The target is a thioesterase domain-containing protein from Pseudomonadota.

Target sequence: MPLPEPTPAPYDGRARVIPFLVMIGARITHEADGVAVVQLALRPDLLNNHGGGHGGVVMSLLDSAMANAALSRVDYLREVVTIDMHIAFMKPAVGDLTATGRATGGGKSVCFCEAEITDAEGTVTAKAMGTFRYRTPGPSKAGE

Starting minibinder sequence: MKVSSISVKLEGNKVFITAKDENGKELESVSFKRDLIFIDAKTDEEAKRRLARVLSYKRTILFQRLGEKPVDENGKPIPIETIEKWFKKIKEGN

Backbone model:
Amino acid sequence: MPLPEPTPAPYDGRARVIPFLVMIGARITHEADGVAVVQLALRPDLLNNHGGGHGGVVMSLLDSAMANAALSRVDYLREVVTIDMHIAFMKPAVGDLTATGRATGGGKSVCFCEAEITDAEGTVTAKAMGTFRYRTPGPSKAGE
Amino acid sequence: MKVSSISVKLEGNKVFITAKDENGKELESVSFKRDLIFIDAKTDEEAKRRLARVLSYKRTILFQRLGEKPVDENGKPIPIETIEKWFKKIKEGN
């Protein structure tokens, strides 16, 4: 008996949410045509011991912004996996953070992206470049 | 403000999915490219599966923008038209 084609899941919102990003409170506020914006309001349990956003949180925002930028080019009809990221941590991340990702190149199999994080004052606190690989989606699960 | 319904509208190659409140006020919208639904689909059934996938993600993003759960004040799922109805509308360009 052949494997069934993916069946559309009910629209409950939770089935498409990445648990780690939900846990930290990150939200996608824009995605279209190779650009994505992810926002996060820092809270005490996301800070490093110097009062800035933990480096892992900063990395997660940059990864999410770039990955969603890549996905927005294909309206999420494919999946992406992160191949690599290069990140410059330029200034402490404080307060409300905005990660903006852009697809800058690539083709059918690979998407090259850039991203930056700005704080509420418009200061760039981190920058990234990354490489993402497009993949054909696997069998659908609830909420995929 | 609570989402009461989700509607679809076509403008050129873009399909807009708009969340509305109980008074019909537009709260937020997301979009996707119409032609991507069909470009790699050999049958209507393949196109419907591609549509269902896109809708799953775009609906999620729509509610993330709103900061809302996709349920009404009683915890019941907000109504959405069937894939068949939306597919017919999107394919026909109406």

All structures and binding effects described here are computational predictions, not laboratory measurements.

## Step 1: Leu55Glu and Gly67Ile

Leu55, in the binder's second helix, rests against target Tyr11, while Gly67, in the following loop, only grazes target Arg27. With glutamate and isoleucine in their places, predicted binding is far weaker than for the starting design, which remains the current lead.

The variant has no reliable placement on the target. A charge in a hydrophobic spot or the loss of a flexible glycine could be responsible.

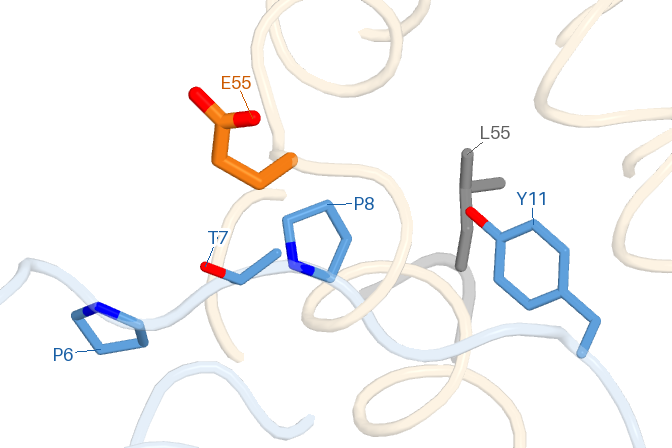
Leu55Glu overlaid on the earlier design's pose, with the old side chain gray, the new one orange, and target residues including Pro8 and Tyr11 blue. These views use one predicted model apiece and draw its polar contacts as dashes; the description keeps to bonds found in a majority of the models.

## Step 2: Arg53Tyr

Arg53, also in helix 2, hydrogen-bonds to the backbone of target Tyr76 and lies against target Leu77 and Pro137. Tyrosine here is predicted to impair binding severely.

No dependable complex emerges from this single mutation. A rigid ring probably cannot reproduce the way arginine reaches along a surface and donates hydrogen bonds at its tip.

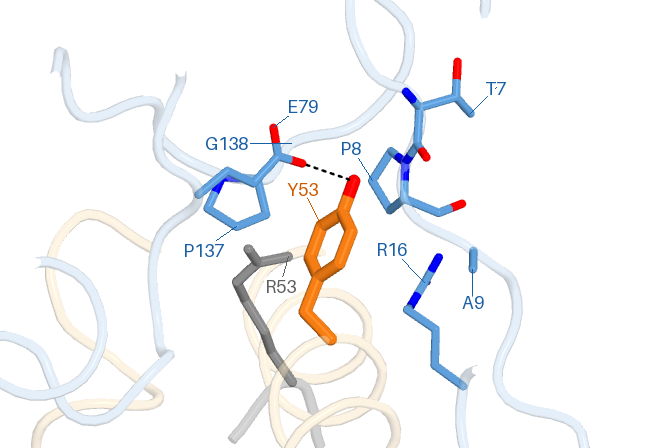
Arg53Tyr, shown with target Arg16, Glu79 and Pro137.

## Step 3: Val54Ala and Arg59Phe

Both positions belong to helix 2, where Val54 contacts target Leu77 and Arg59 brushes target Tyr11 and Gly13. Predicted affinity is much lower for the double mutant.

Its position on the target is uncertain. Alanine may leave a gap beside Leu77, or phenylalanine may fit poorly, but the two effects cannot be separated.

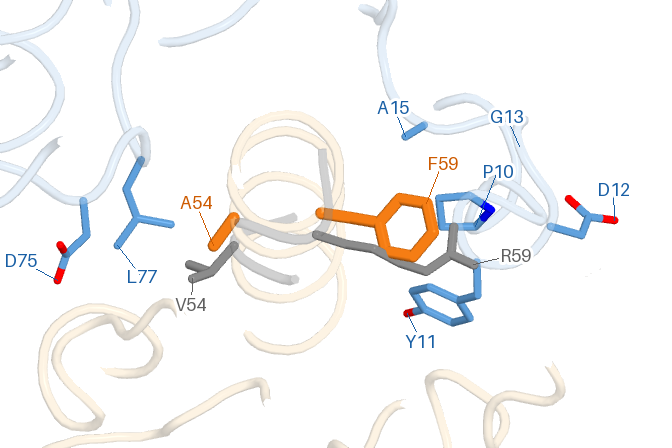
Val54Ala and Arg59Phe, with target Tyr11, Gly13, Asp75 and Leu77.

## Step 4: Lys14Thr, Arg53Val and Tyr57Arg

Lys14, on the binder's second strand, forms a salt bridge with target Asp33. Binder Arg53 bonds to the backbone of target Tyr76, and binder Tyr57 sits against target Arg16 and Tyr76. The triple mutant underperforms badly in silico.

There is no trustworthy model of its contacts. Chemically, threonine cannot keep the salt bridge, valine's side chain cannot hydrogen-bond, and the new arginine would put positive charge near target Arg16.

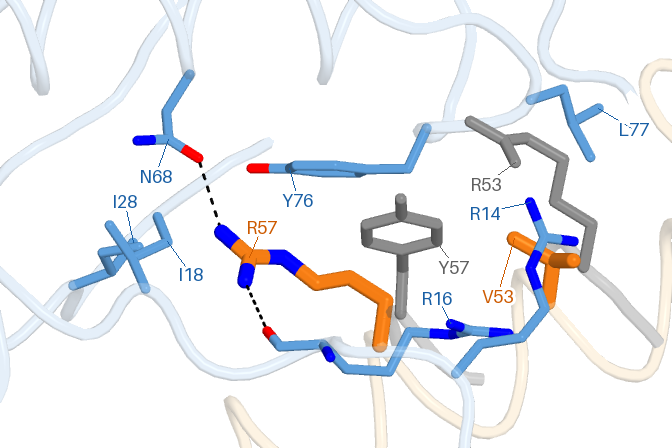
Arg53Val and Tyr57Arg, with target Arg16, Tyr76 and Leu77.

## Step 5: Arg53Gly, Ser56Val and Arg65His

These helix 2 residues all hydrogen-bond to the target: Arg53 to the Tyr76 backbone, Ser56 to Arg16, and Arg65 to the Thr29 backbone. Changing them together makes predicted binding far weaker.

The binder finds no convincing orientation. Glycine removes the side chain at 53 and tends to destabilize helices, though the other mutations may contribute.

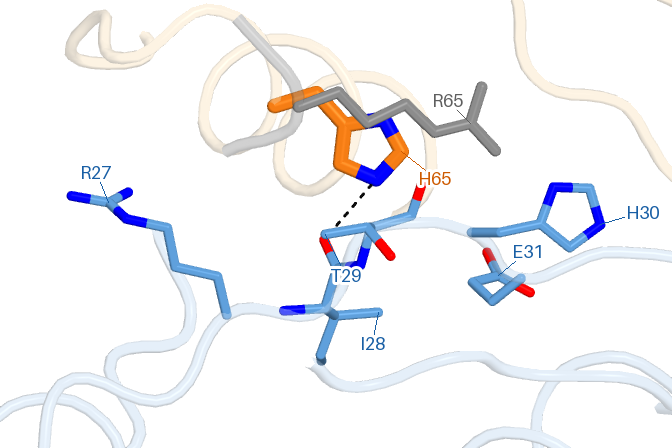
Arg65His beside target Ile28, Thr29 and His30.

## Step 6: Val54Ala, Arg59Phe and Lys69Pro

The pair from step 3, facing target Leu77 and the Tyr11 loop, returns with a mutation at Lys69, a binder loop residue with no lasting target contact. Predicted affinity falls far below that of the current lead.

The complex is again poorly defined, so proline does not appear to compensate for the other two mutations.

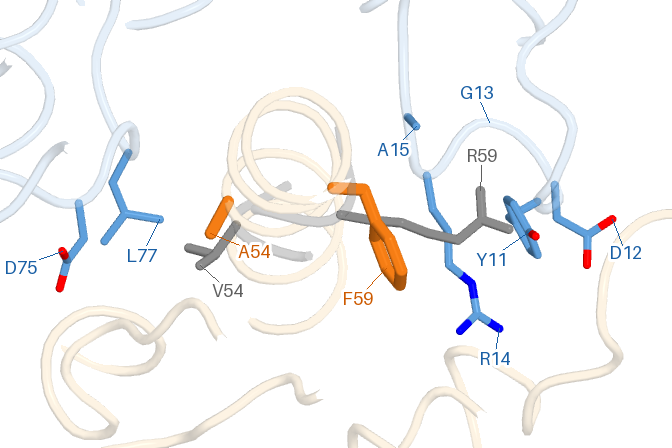
Val54Ala and Arg59Phe, with target Tyr11, Ala15, Asp75 and Leu77.

## Step 7: Thr60Val

Thr60, in helix 2, leans on target Arg16. Valine keeps its branched shape but swaps the hydroxyl for a methyl group. This mutation is predicted to impair binding.

Val60 touches target Ala15 as well as Arg16. Elsewhere, binder Arg53 gains a salt bridge to target Glu79, and binder Ile80 leaves target Tyr11. These contacts do not clearly explain the decline, but position 60 may prefer a polar group.

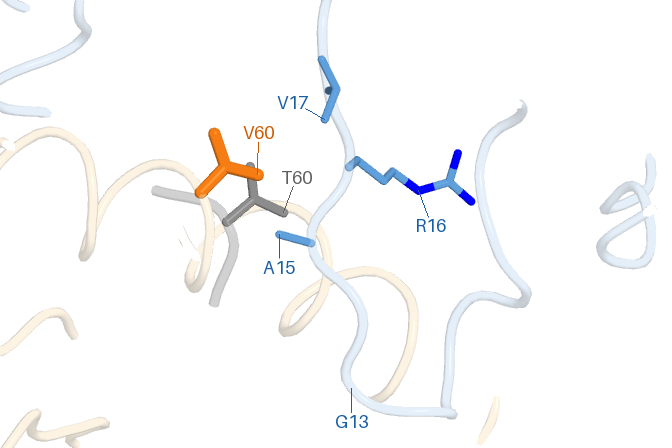
Thr60Val next to target Ala15 and Arg16.

## Step 8: Leu55Tyr, Gly67Ala and Ile80Ala

Binder Leu55 and the loop residue Ile80 both contact target Tyr11, while binder Gly67 skims target Arg27. With all three replaced, predicted binding is about the same.

Neither Tyr55 nor Ala80 holds a steady contact, Ala67 still skims Arg27, and binder Ser56 loses its hydrogen bond to target Arg16. These Tyr11 contacts look dispensable, which suggests that step 1 suffered more from the residues it introduced than from lost packing.

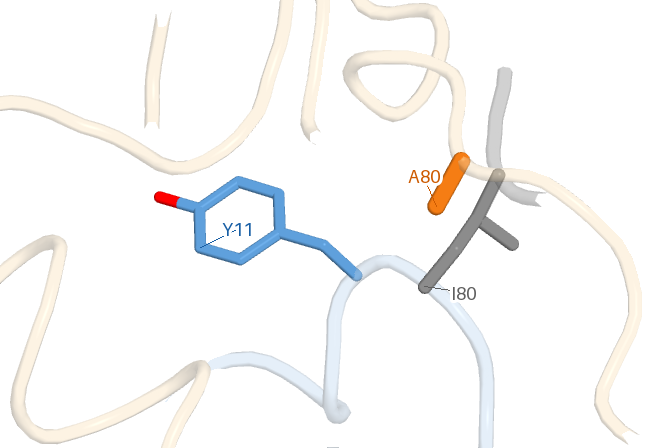
Ile80Ala and target Tyr11.

## Step 9: Tyr57Leu

In helix 2, Tyr57 lies against target Arg16 and Tyr76. With leucine there, predicted affinity drops sharply.

No reliable bound arrangement is found, and hydrophobicity alone seems insufficient. A flat aromatic ring can stack with arginine and tyrosine side chains in ways that a branched aliphatic group cannot.

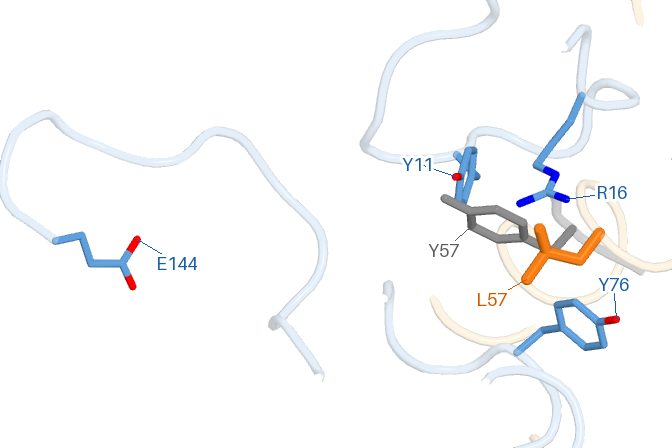
Tyr57Leu, with target Arg16 and Tyr76.

## Step 10: Arg53Ala and Ser56Val

Binder Arg53 reaches the backbone of target Tyr76, and Ser56, a helical turn away, bonds to target Arg16. Making both nonpolar gives a variant that greatly underperforms in silico.

Its contacts cannot be modelled with confidence. Losing Arg53 is a plausible cause, given step 2, although Ser56Val has not been tested alone.

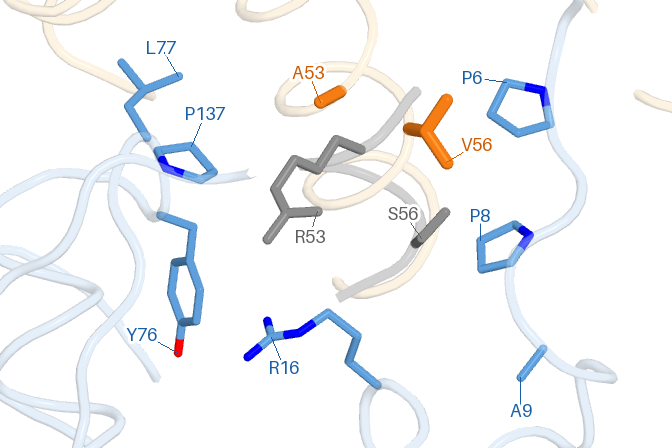
Arg53Ala and Ser56Val, with target Arg16, Tyr76, Leu77 and Pro137.

## Step 11: Lys33Asn and Ser56Asp

Lys33, on the binder's third strand, forms salt bridges with target Asp33 and Asp75, and its backbone also bonds to Asp75. Binder Ser56 hydrogen-bonds to target Arg16. Predicted binding is much weaker after the two mutations.

The variant lacks a well-defined docking position. Aspartate might seem a natural partner for Arg16, but either it fits poorly or any benefit is outweighed by removing lysine from an acidic patch.

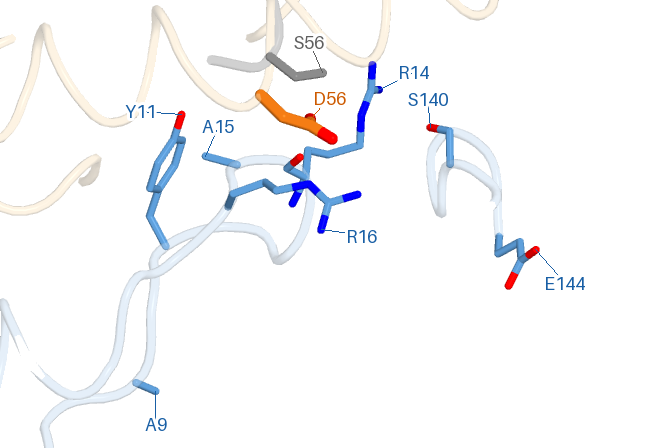
Ser56Asp, with target Tyr11, Arg14 and Arg16.

## Step 12: Thr60Asn and Arg65Gln

Along helix 2, Thr60 contacts target Arg16, and Arg65 touches target Thr29 and bonds to its backbone. Predicted affinity is essentially unchanged by the two amides.

Gln65 keeps both Thr29 interactions, so a positive charge seems unnecessary there. Asn60 touches target Ala15 and Arg16 and adds a hydrogen bond to the Arg16 backbone, while binder Ser56 loses its bond to Arg16. The gain and loss may cancel.

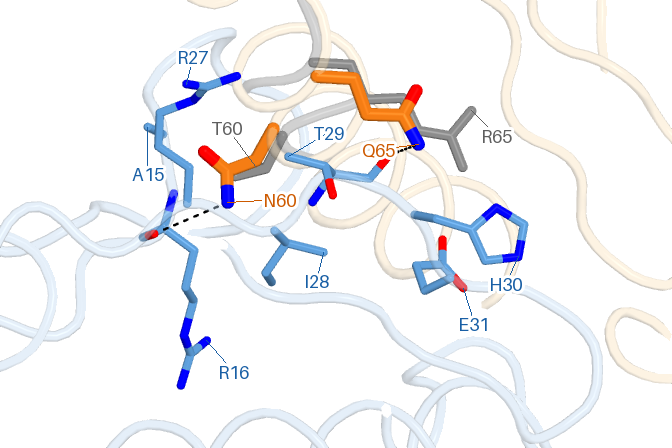
Thr60Asn and Arg65Gln, with target Ala15, Arg16 and Thr29.

## Step 13: Thr60Ser

Serine keeps the hydroxyl of binder Thr60, which rests on target Arg16, but drops its methyl group. Predicted binding is stronger, and this variant becomes the current lead.

Ser60 stays against Arg16 and hydrogen-bonds to its backbone. Binder Ser56 loses its packing against Arg16, and binder Lys33 its salt bridge to target Asp75. A small, unbranched hydroxyl side chain may reach the backbone most easily: valine cannot make this bond, and asparagine made it in a variant that lost the Ser56 hydrogen bond.

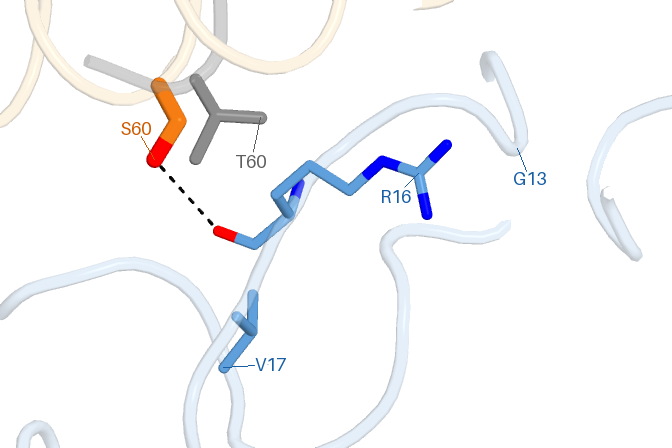
Thr60Ser, with target Gly13, Arg16 and Val17.

## Step 14: Tyr57Phe

This mutation removes only the hydroxyl from binder Tyr57, the neighbor of target Arg16 and Tyr76. The variant performs on a par with the current lead in silico and is not kept.

Phe57 retains both contacts. Set beside the leucine result, this suggests that the aromatic ring does the work and the hydroxyl adds little.

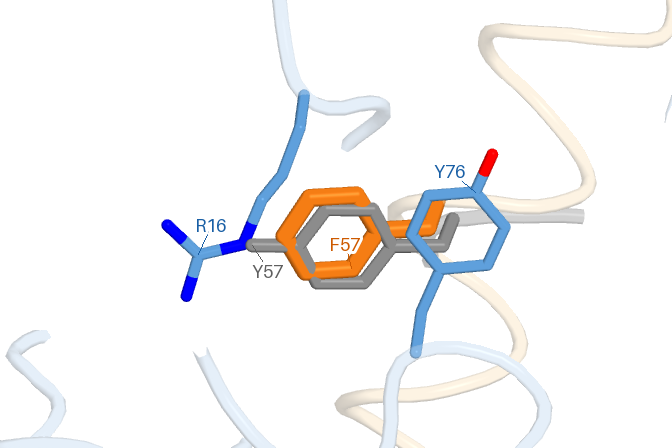
Tyr57Phe beside target Arg16 and Tyr76.

## Step 15: Arg50Lys, Val54Thr and Arg65Ile

In helix 2, Arg50 and Val54 both press against target Leu77, while Arg65 engages target Thr29. The combination is predicted to impair binding heavily and is discarded.

With no credible bound structure, contacts cannot identify the cause. Even conservative swaps can matter, since lysine lacks arginine's broad, flat tip and threonine is more polar than valine.

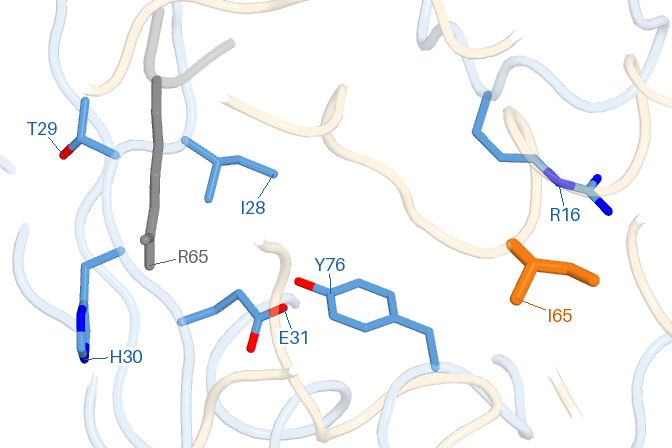
Arg65Ile overlaid on the earlier design's pose, with target Ile28, Thr29 and Glu31.

## Step 16: Ile39Glu, Val54Thr and Ile83Leu

Binder Val54 contacts target Leu77. In the current lead, neither Ile39, in a loop, nor Ile83, in helix 3, touches the target consistently. Predicted affinity is higher with these three mutations, and all are carried forward.

Thr54 trades the Leu77 contact for a hydrogen bond to the backbone of target Asp75, Leu83 meets target Tyr11, and Glu39 makes no steady contact. Binder Lys33 regains its salt bridge to Asp75, and binder Lys58 settles against target Glu31. The new backbone bond is an attractive explanation, but no mutation is isolated here.

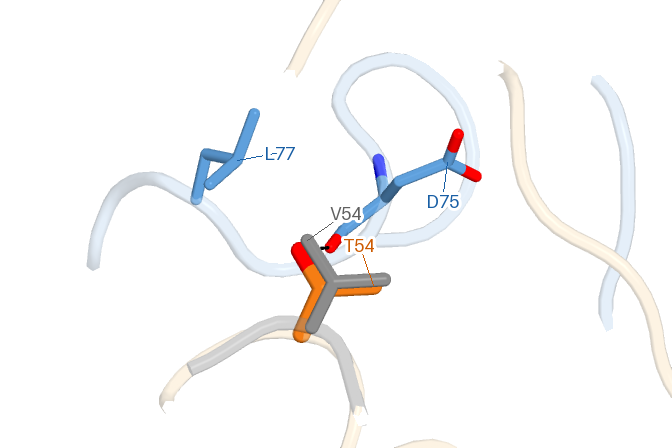
Val54Thr, with target Asp75 and Leu77.

## Step 17: Leu36Phe, Arg59Glu and Leu83Thr

Leu36, in helix 1, lies against target Val74 and Asp75. Binder Arg59 now contacts target Gly13 and Ala15, bonding to the Gly13 backbone, and binder Leu83 touches target Tyr11. This variant underperforms the current lead in silico.

Phe36 adds a contact with target Leu77, but Glu59 only grazes Ala15 and Thr83 loses Tyr11. The binder shifts, separating its Leu55 from Tyr11 and its Pro70 from Ala15, and breaking its Lys33 salt bridge to Asp75. These losses probably outweigh the added packing.

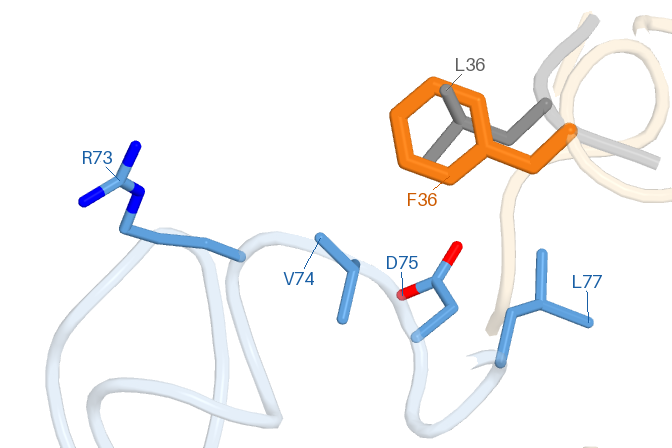
Leu36Phe, with target Val74, Asp75 and Leu77.

## Step 18: Arg65Ile and Trp86Glu

Binder Arg65 touches target Thr29 and bonds to its backbone, while Trp86, in helix 3, has no stable target contact. The pair is predicted to improve binding and joins the current lead.

Ile65 rests on Thr29, and its backbone hydrogen-bonds to that of target Ile28. Binder Ser56 loses a backbone bond to target Arg16, and binder Arg59 and Ile80 lose packing against target Ala15 and Tyr11, respectively. Isoleucine may seat the helix end better against the target strand, though Glu86 could contribute indirectly.

Val54Thr and Arg65Ile have now both appeared in improved designs. That makes Arg50Lys the main suspect in step 15, although the accompanying mutations differ.

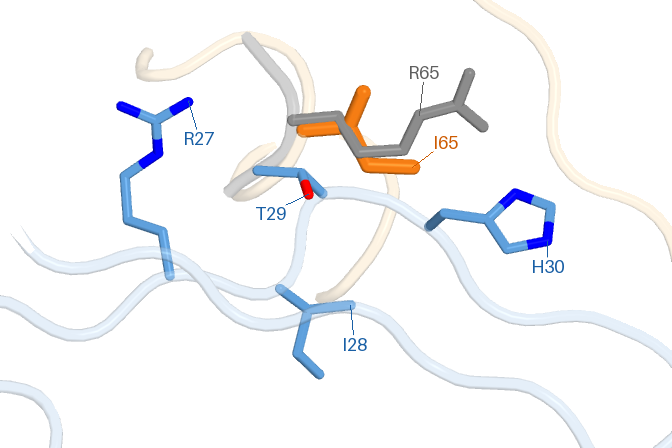
Arg65Ile, with target Arg27, Ile28, Thr29 and His30.

## Step 19: Pro79Ile

Pro79 sits in a binder loop and makes no persistent target contact. Isoleucine leaves predicted binding about where it was, and the mutation is not adopted.

Ile79 does not engage the target either, which probably explains the indifference.

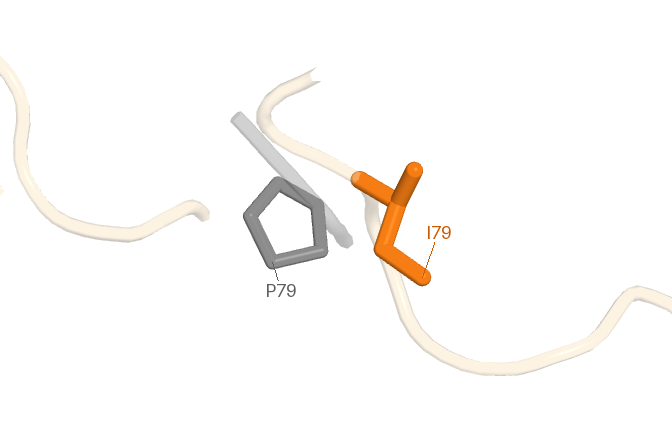
Pro79Ile, with no target residue close enough to draw.

## The final design

The best design overall comes from step 18 and carries Ile39Glu, Val54Thr, Thr60Ser, Arg65Ile, Ile83Leu and Trp86Glu. Its predicted binding is far stronger than that of the starting design, and its interface is modelled with confidence.

Final sequence: MKVSSISVKLEGNKVFITAKDENGKELESVSFKRDLIFEDAKTDEEAKRRLARTLSYKRSILFQILGEKPVDENGKPIPIETLEKEFKKIKEGN

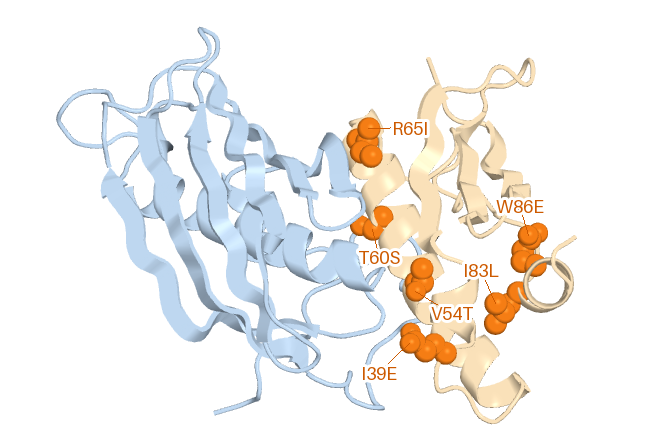
The final complex, with the target pale blue, the binder pale orange, and side chains that differ from the start as orange spheres.

## What this target wants from a binder

The predictions favor an interface carried by binder helix 2, with arginine at 53 and an aromatic ring at 57. In the final model, Arg53 bonds to the backbone of target Tyr76, Leu77 and Arg78, and every variant replacing it fares far worse. At 57, either tyrosine or phenylalanine suits target Arg16 and Tyr76.

Hydrogen bonds to the target backbone recur in the favored designs. Binder Ser60, bonding to target Arg16, has the clearest support because it was tested alone. Binder Thr54 and Ile65 bond to target Asp75 and Ile28, respectively, but each arrived with other mutations.

The best model also keeps binder lysines at 14, 33 and 58 facing the acidic patch of target Glu31, Asp33 and Asp75. Hydrophobic binder residues Leu36 and Ile61 cover target Val74 and Ile28, and binder Arg50 lies on target Leu77. Binder positions 79 and 80 appear more forgiving.

The predictions argue against replacing Arg53, putting leucine at 57 or putting valine at 60. More tentatively, since the evidence comes from combined mutations, they also disfavor giving up the binder's Lys33, Arg50, Ser56 or Arg59.